Target, a NIPSNAP domain-containing protein from Streptomyces: MYLVHVHLRAHPRGHALPDWTAAAVAGRGAEFTGFEHVSVHRNPASGPTVGIFLRARSLEEAEAAAERLWRRSCSAHPSLRDWEFRSAEVPLIALEYHPWLAE

Starting binder, an 87-residue minibinder: MTEEEYKEYVKKGNELLNKIRKYFKKYKYEEEDYEFGKRLKDRFQRLIYQYEKRRGEEAEKFKKMFETILMILEDFLSLLKFKAAQQ

In silico complex, binder last:
Amino acid sequence: MYLVHVHLRAHPRGHALPDWTAAAVAGRGAEFTGFEHVSVHRNPASGPTVGIFLRARSLEEAEAAAERLWRRSCSAHPSLRDWEFRSAEVPLIALEYHPWLAE
Amino acid sequence: MTEEEYKEYVKKGNELLNKIRKYFKKYKYEEEDYEFGKRLKDRFQRLIYQYEKRRGEEAEKFKKMFETILMILEDFLSLLKFKAAQQ
Repeated sequence: MYLVHVHLRAHPRGHALPDWTAAAVAGRGAEFTGFEHVSVHRNPASGPTVGIFLRARSLEEAEAAAERLWRRSCSAHPSLRDWEFRSAEVPLIALEYHPWLAE
Repeated sequence: MTEEEYKEYVKKGNELLNKIRKYFKKYKYEEEDYEFGKRLKDRFQRLIYQYEKRRGEEAEKFKKMFETILMILEDFLSLLKFKAAQQ
């Protein structure tokens, strides 16, 4: 199982992600084989972030599936498009493989 | 903050992150796991507070790393709570 962080840009007007964001993503996630869970980080310093747990065959597949799930959630709930997609990343790999962090 | 103190925080962050990964690899969630995860979250929160007033490019990288680790912990705690409710 992978945890993928979907990193979003801050809302142009400074709004936090809606309280219903996790439920909206989970609703679309039921259509994805391997979707397990979603949680939302509304106000981290690095920008709004959505944590998605997915079963997948590879890291790349998990990241692609998380992006697709976010985009489908935006299609079902167009107001979510105000938080522009930046990236979908498995956070543990970025920290684990960075030479300064491992040493 | 000295360079050695900064490196110590990086090491502690990596050690805690490795413990989290090993602990949750099983994909079987129990109440004991939830309580352990809360204690780990408290440790990372204290690291963030210790680092909060630091300035500089390296300090900002470190705060971002700890924020990422804290988000990972919050995600895992949310998953554990969800799994417990299904049982």

Binder helix 3 lies across the target's sheet, where Leu3 and Phe53 sit among the polar His5, Glu36, His37, Ser39 and His41, and reaches the target loop from Pro44 to Ser46. Binder helix 1 meets the target's C-terminal stretch at Leu95 and Leu101. All complexes here are computer models, and every binding outcome is a prediction drawn from them, not a measurement.

## Mutant 1

Arg21→Lys and Met65→Phe leave the modelled interaction about as strong as in the starting design, the first running best. The binder moves somewhat, and Lys21 on helix 1 meets target Glu103, whereas arginine had no lasting partner. Position 65 on helix 3 trades a glancing contact with target Leu101 for one with Ile93.

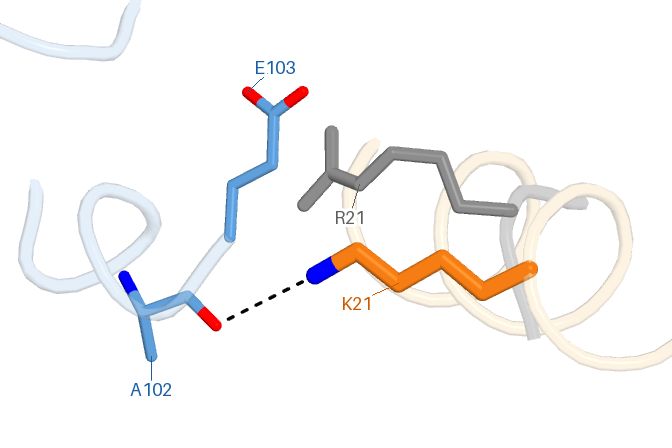
Arg21→Lys near target Ala102 and Glu103, with the old binder overlaid on the new pose; in all close-ups the old side chain is gray, the new one orange and the target blue. Here and below, any dashes link polar atoms that lie close in one sampled model; the text counts only contacts that most of the models share.

## Mutant 2

With Asn14→Gly and Arg21→Ile, both on helix 1, the modelled interaction holds level. Glycine gives up the asparagine's hydrogen bond to the backbone of target Leu101, and the binder resettles. That bond appears dispensable, and position 21 stays clear of the target.

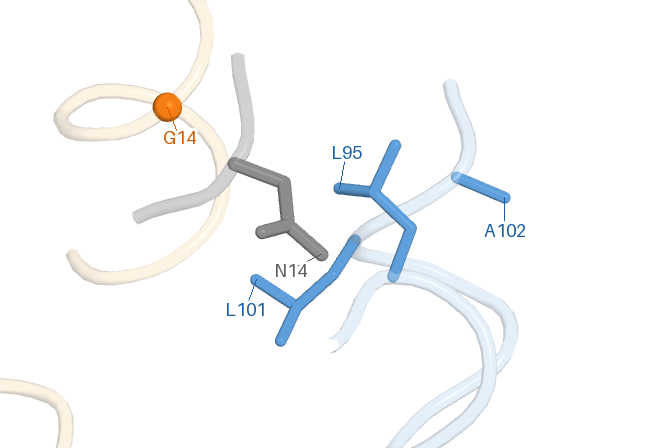
Asn14→Gly beside target Leu95, Leu101 and Ala102.

## Mutant 3

Tyr27→Val and Met71→Thr make little difference to the modelled interaction. Loop position 27 is off the interface. On helix 3, the shorter Thr71 keeps target His5 and His41 but loses Pro44 and Thr49. As the binder adjusts, its Met65 and Phe66 meet target Ile93 and Trp100, perhaps compensating.

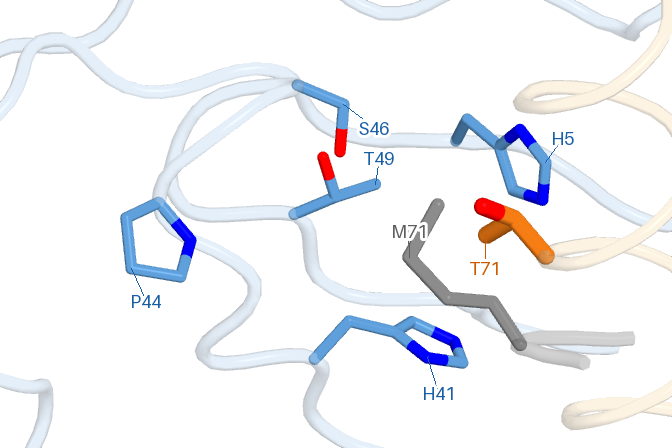
Met71→Thr among target His5, His41, Pro44, Ser46 and Thr49.

## Mutant 4

Glu67→Arg and Asp75→Tyr make the modelled interaction much weaker, and the binder cannot be placed reliably. Both sit on helix 3. Glu67 was hydrogen-bonded to the target's Ala45–Ser46 backbone and Ser46 side chain, and Asp75 to target His5, Ser39 and His41. Neither a cation nor a bulky ring is likely to reproduce a carboxylate's bonds, though either mutation could dominate.

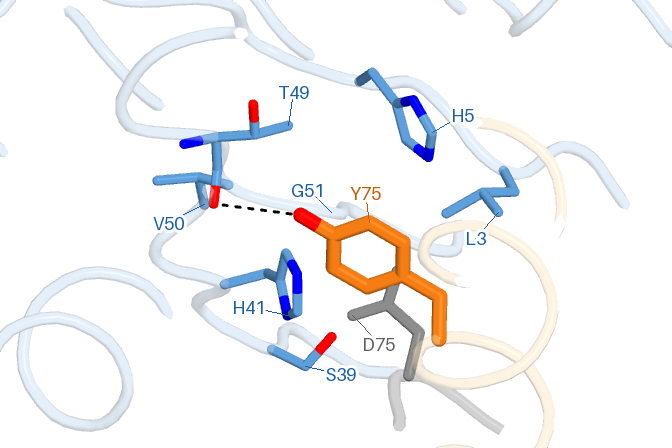
Asp75→Tyr with target Leu3, His5, Ser39 and His41.

## Mutant 5

The modelled interaction gets weaker with Glu74→Trp and Asp75→Tyr. These helix 3 acids both hydrogen-bonded to target His41. The binder now docks another way, with Trp74 against target Ile93, Tyr97 and His98, and Tyr75 against target Met1, Tyr2, Leu3 and Phe53. The new greasy contacts apparently cannot replace the polar network.

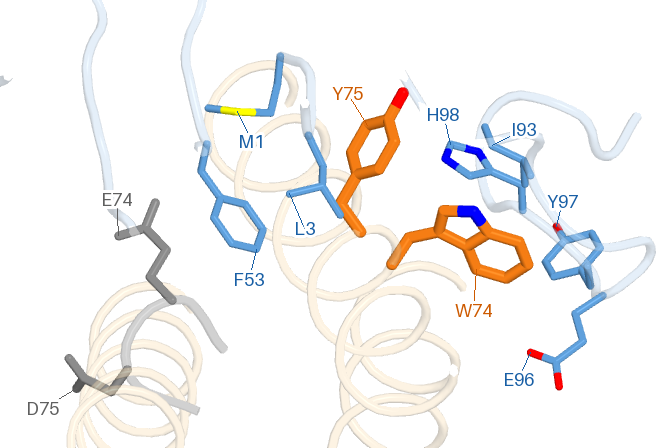
Glu74→Trp and Asp75→Tyr near target Met1, Leu3, Phe53, Ile93, Tyr97 and His98, with the old binder overlaid on the new pose.

## Mutant 6

Gly13→Leu and Leu17→Met, both on helix 1, make the modelled interaction much stronger, and this becomes the running best. Leu13 grazes target Ile93, which glycine did not reach, and position 17 moves from target Leu95 to Ile93. In the adjusted pose, the backbone of binder Met1 hydrogen-bonds to target Tyr97 and the Leu101 backbone, and binder Glu3 rests against Tyr97. The gain may come from reseating the target's tail, and cannot be assigned to either mutation alone.

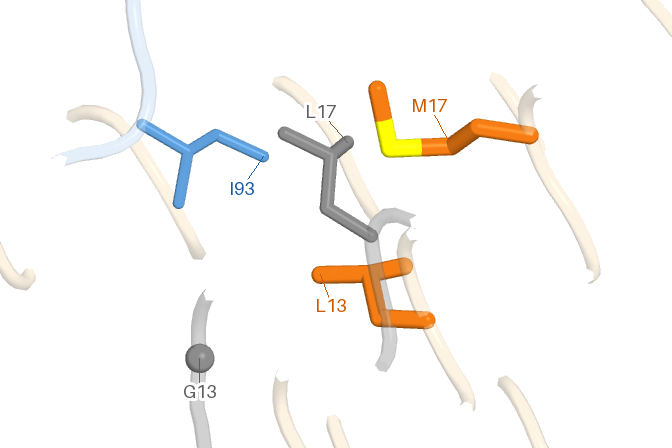
Gly13→Leu and Leu17→Met beside target Ile93, with the old binder overlaid on the new pose.

## Mutant 7

Arg54→Met and Glu67→Asn weaken the modelled interaction. Arg54, in a binder loop, lay against target Trp100 and formed a salt bridge with Glu103; uncharged methionine does neither. The shorter Asn67 only brushes target Ala45 and Ser46. The binder also moves, and its Met1 and Glu3 release the target's tail.

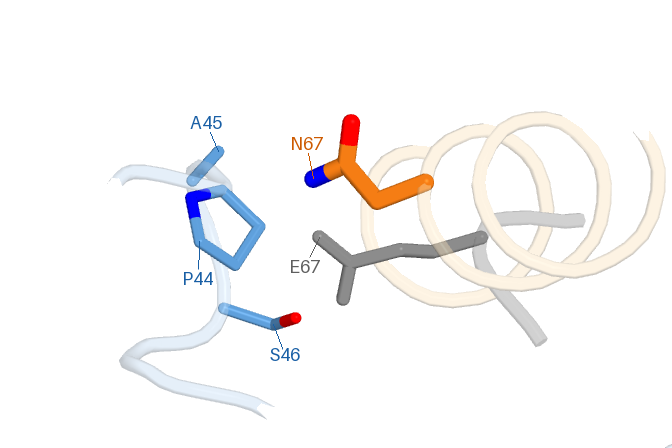
Glu67→Asn at target Pro44, Ala45 and Ser46.

## Mutant 8

After Asp75→Lys and Leu79→Ile, the modelled interaction is far weaker, with no dependable docking. Lysine puts a long cation where aspartate bonded to the target's histidines and serine, a likely mismatch. Branched isoleucine might also fit less well against target His37 and Phe53, where Leu79 lay.

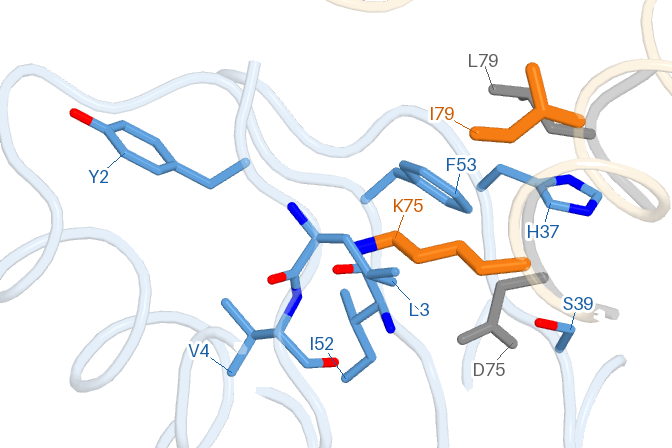
Asp75→Lys and Leu79→Ile near target Leu3, His37, Ser39 and Phe53, with the mutant overlaid on the earlier pose.

## Mutant 9

Leu47→Asp and Leu79→Arg sharply weaken the modelled interaction. Arg79 keeps target His37 and Phe53 and adds a salt bridge to Glu36, but Asp47 on helix 2 loses the leucine's contact with target Leu101. The binder slips, its Val10 meeting Leu101 while its Met1 and Glu3 detach. Charge at these hydrophobic positions probably costs more than the salt bridge returns.

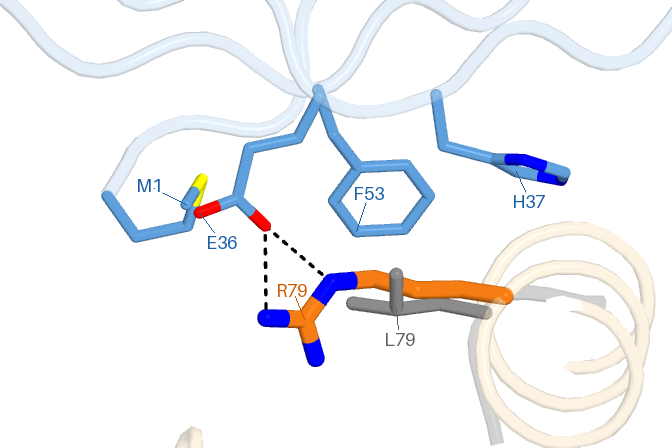
Leu79→Arg with target Met1, Glu36, His37 and Phe53.

## Mutant 10

Thr68→Ser and Asp75→Glu, both on helix 3, leave the modelled interaction much weaker. Glu75 still bonds to target His5 and His41 but misses Ser39, while Ser68 loses the threonine's light touch on target His5 and Pro91. Binder Glu58 and Ala59 also leave target His98 and Trp100. Length seems to matter at 75 as well as charge, although Ser68 may share the cost.

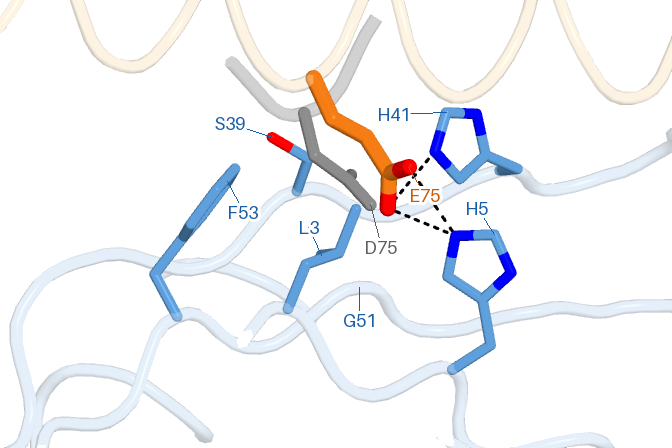
Asp75→Glu among target Leu3, His5, Ser39, His41 and Phe53.

## Mutant 11

Asp75→Lys and Phe82→Tyr bring a large drop in the modelled interaction, and the binder's placement becomes uncertain. Phe82, late in helix 3, lay against target His37, and tyrosine adds only a hydroxyl. Lys75 is shared with mutant 8, making the loss of the aspartate's hydrogen bonds the likelier cause.

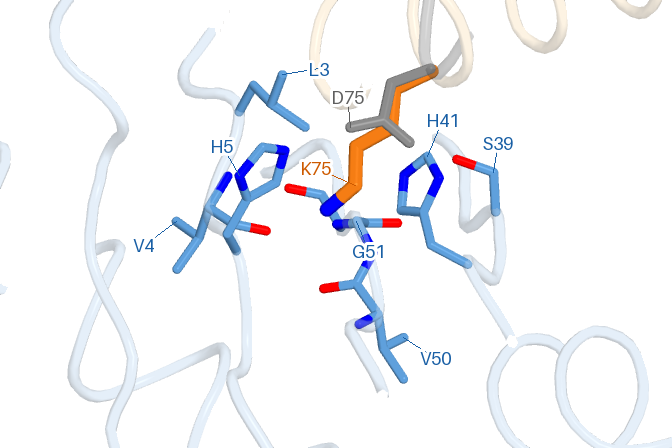
Asp75→Lys near target Leu3, His5, Ser39 and His41, with the mutant overlaid on the earlier pose.

## Mutant 12

With Tyr6→Phe and Phe76→Tyr, the modelled interaction gets stronger, and both mutations join the running best. On helix 1, Phe6 keeps target Tyr97 and Leu101 and adds Leu95 and Glu96. On helix 3, Tyr76 keeps target Phe53 and adds Leu3. Each ring covers more of a largely nonpolar surface, which plausibly explains their joint gain.

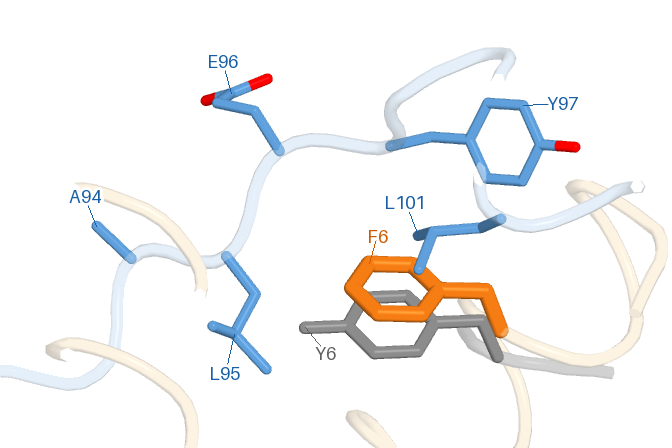
Tyr6→Phe among target Leu95, Glu96, Tyr97 and Leu101.

## Mutant 13

Asn18→Phe and Ile69→Phe give a weaker modelled interaction. Position 18 on helix 1 stays away from the target. On helix 3, Ile69 touched target Ile93 and Leu95, but Phe69 keeps only Ile93. Binder Phe6 and Met65 lose Leu95 too, suggesting that the larger ring disturbs the cluster around it.

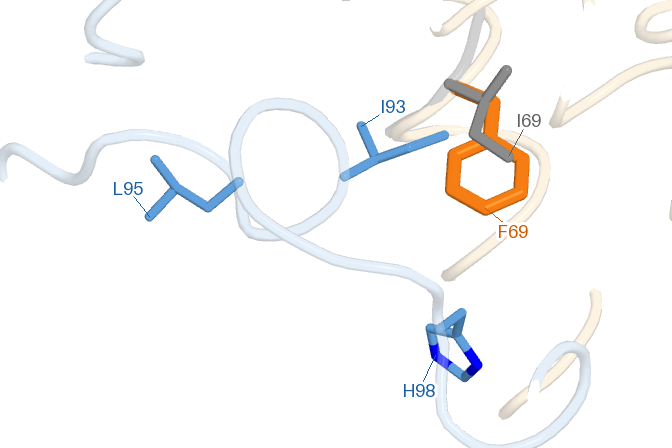
Ile69→Phe beside target Ile93, Leu95 and His98.

## Mutant 14

The modelled interaction is essentially unchanged by Phe6→Tyr and Glu67→Gln. Tyr6 holds target Leu95, Tyr97 and Leu101, losing only Glu96. Gln67 gives up the hydrogen bonds to the target loop and just skims Ala45, while binder Met1 gains a backbone bond to target Ala102. Either ring seems acceptable at 6, and the Glu67 bonds look expendable here.

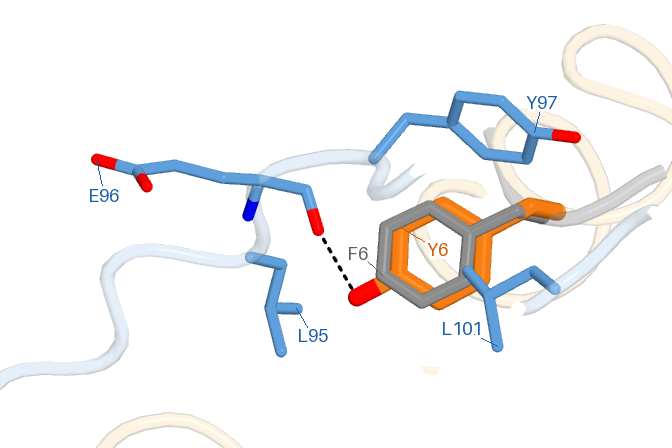
Phe6→Tyr with target Leu95, Glu96, Tyr97 and Leu101.

## Mutant 15

Glu30→Tyr and Lys81→Leu make the modelled interaction weaker. Neither loop position 30 nor helix 3 position 81 engages the target, before or after. Binder Phe62 gains target Leu101 and binder Lys25 leaves target Arg55, but the contacts offer no clear explanation.

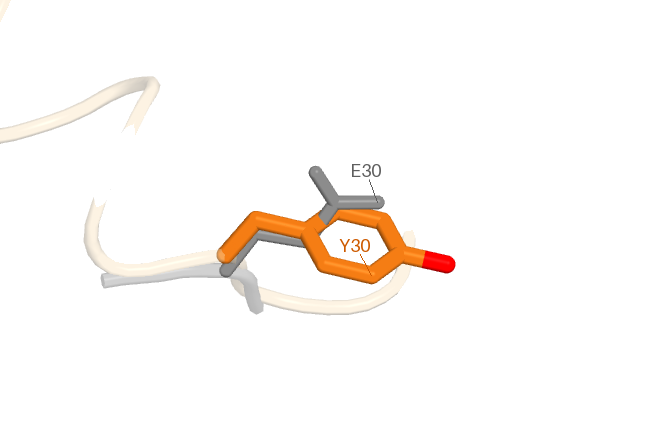
Glu30→Tyr, with no target residue close enough to draw.

## Mutant 16

Phe6→Gln and Thr68→Gln weaken the modelled interaction greatly. Polar Gln6 abandons the ring's contacts with target Leu95, Glu96, Tyr97 and Leu101. As the binder moves, its Met1 and Glu3 let go too. Gln68 settles against target Pro91 and binder Leu13 reaches target Leu101, apparently too little to make up for the ring, though Gln68 may itself contribute to the loss.

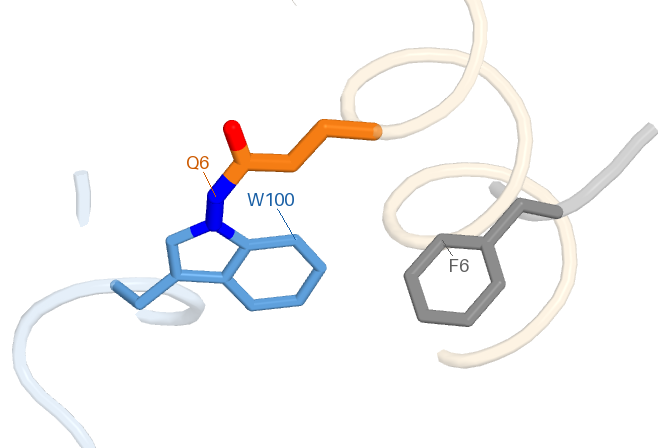
Phe6→Gln near target Trp100, with the old binder overlaid on the new pose.

## Mutant 17

With Phe24→Arg and Lys25→Trp on helix 1, the modelled interaction weakens. Phe24 lay against target Met1 and Glu36; arginine loses these and sits near the like-charged target Arg55. Trp25 removes the lysine's own repulsion with Arg55, but also its contact. Binder Met1 and Phe62 make new contacts with the target's tail, yet lost packing and the relocated charge seem to outweigh them.

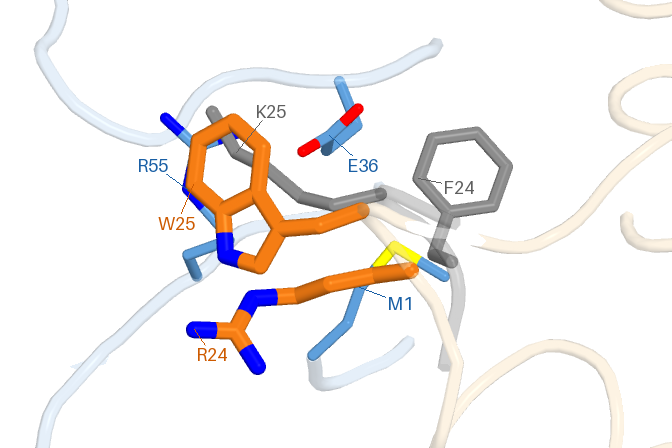
Phe24→Arg and Lys25→Trp near target Met1, Glu36 and Arg55.

## Mutant 18

Phe24→Ile and Tyr51→Phe leave the modelled interaction about where it was. Ile24 keeps target Met1, though not Glu36. On helix 2, Phe51 loses the hydrogen bond to the target's Trp100 backbone, but stays against Trp100 and Leu101 and adds His98. Nonpolar contact appears sufficient at both positions.

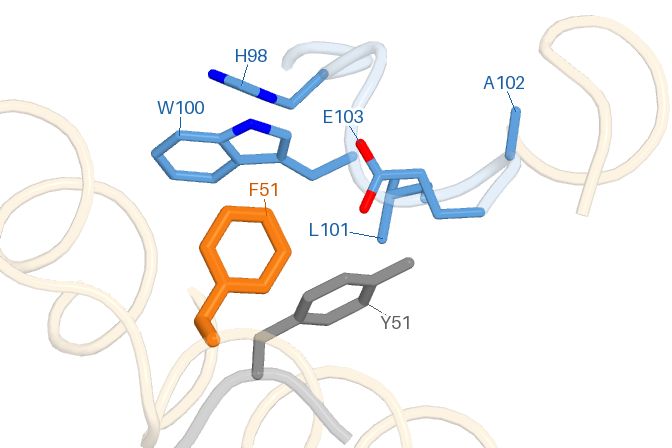
Tyr51→Phe with target His98, Trp100 and Leu101.

## Mutant 19

Met1→Trp and Arg54→Trp produce a weaker modelled interaction. Trp1 lacks the backbone bonds to target Tyr97 and Leu101. Trp54 loses target Trp100 and only grazes Glu103, with no charge for a salt bridge. The binder moves, its Glu3 and Phe6 leaving target Tyr97 and Phe6 also leaving Glu96. As in mutant 7, replacing Arg54 accompanies a looser hold on the tail.

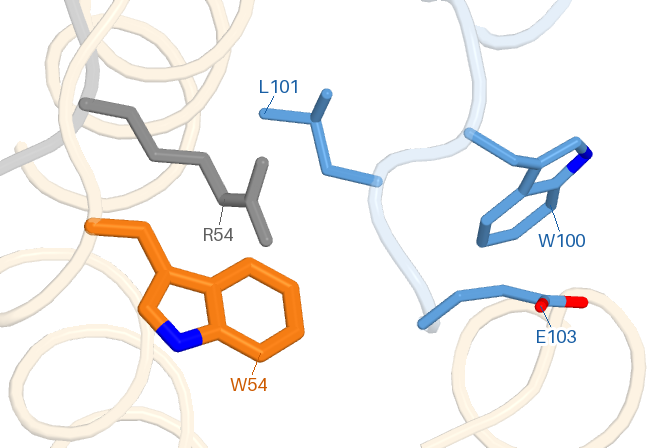
Arg54→Trp near target Trp100, Leu101 and Glu103.

## The overall best

Mutant 12 is the overall best, carrying Tyr6→Phe, Gly13→Leu, Leu17→Met and Phe76→Tyr. Its modelled interaction is much stronger than the starting design's, and its interface is predicted with confidence.

Final binder: MTEEEFKEYVKKLNELMNKIRKYFKKYKYEEEDYEFGKRLKDRFQRLIYQYEKRRGEEAEKFKKMFETILMILEDYLSLLKFKAAQQ

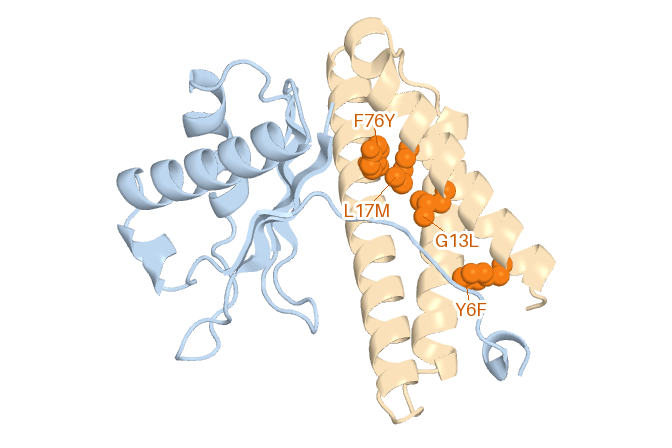
The whole final complex, with the target pale blue, the binder pale orange and the side chains that differ from the start as orange spheres.

## What this target wants

On the target's sheet, the predictions favor aspartate at binder position 75, bonded to target His5, Ser39 and His41. Every mutant with tyrosine, lysine or even glutamate there has a weaker modelled interaction, though each carries a second mutation. Around it, binder Glu74 and Ser78 bond to target histidines, while Met71, Ile72, Tyr76, Leu79 and Phe82 cover the sheet.

Along the target's tail, the predictions favor hydrophobic side chains: an aromatic ring at binder position 6, Leu13 with Met17 near target Ile93, isoleucine at 69, leucine at 47 and a ring at 51. They also favor keeping binder Met1 with its backbone bonds, and Arg54 paired with target Glu103. A nonpolar residue suits binder position 24, beside target Met1.

Binder positions 14 and 21 look tolerant, as does glutamine at 67. The predictions argue against replacing Asp75, putting polar or charged groups in the hydrophobic contacts, enlarging position 69, and swapping charged residues away from the interface for greasy ones.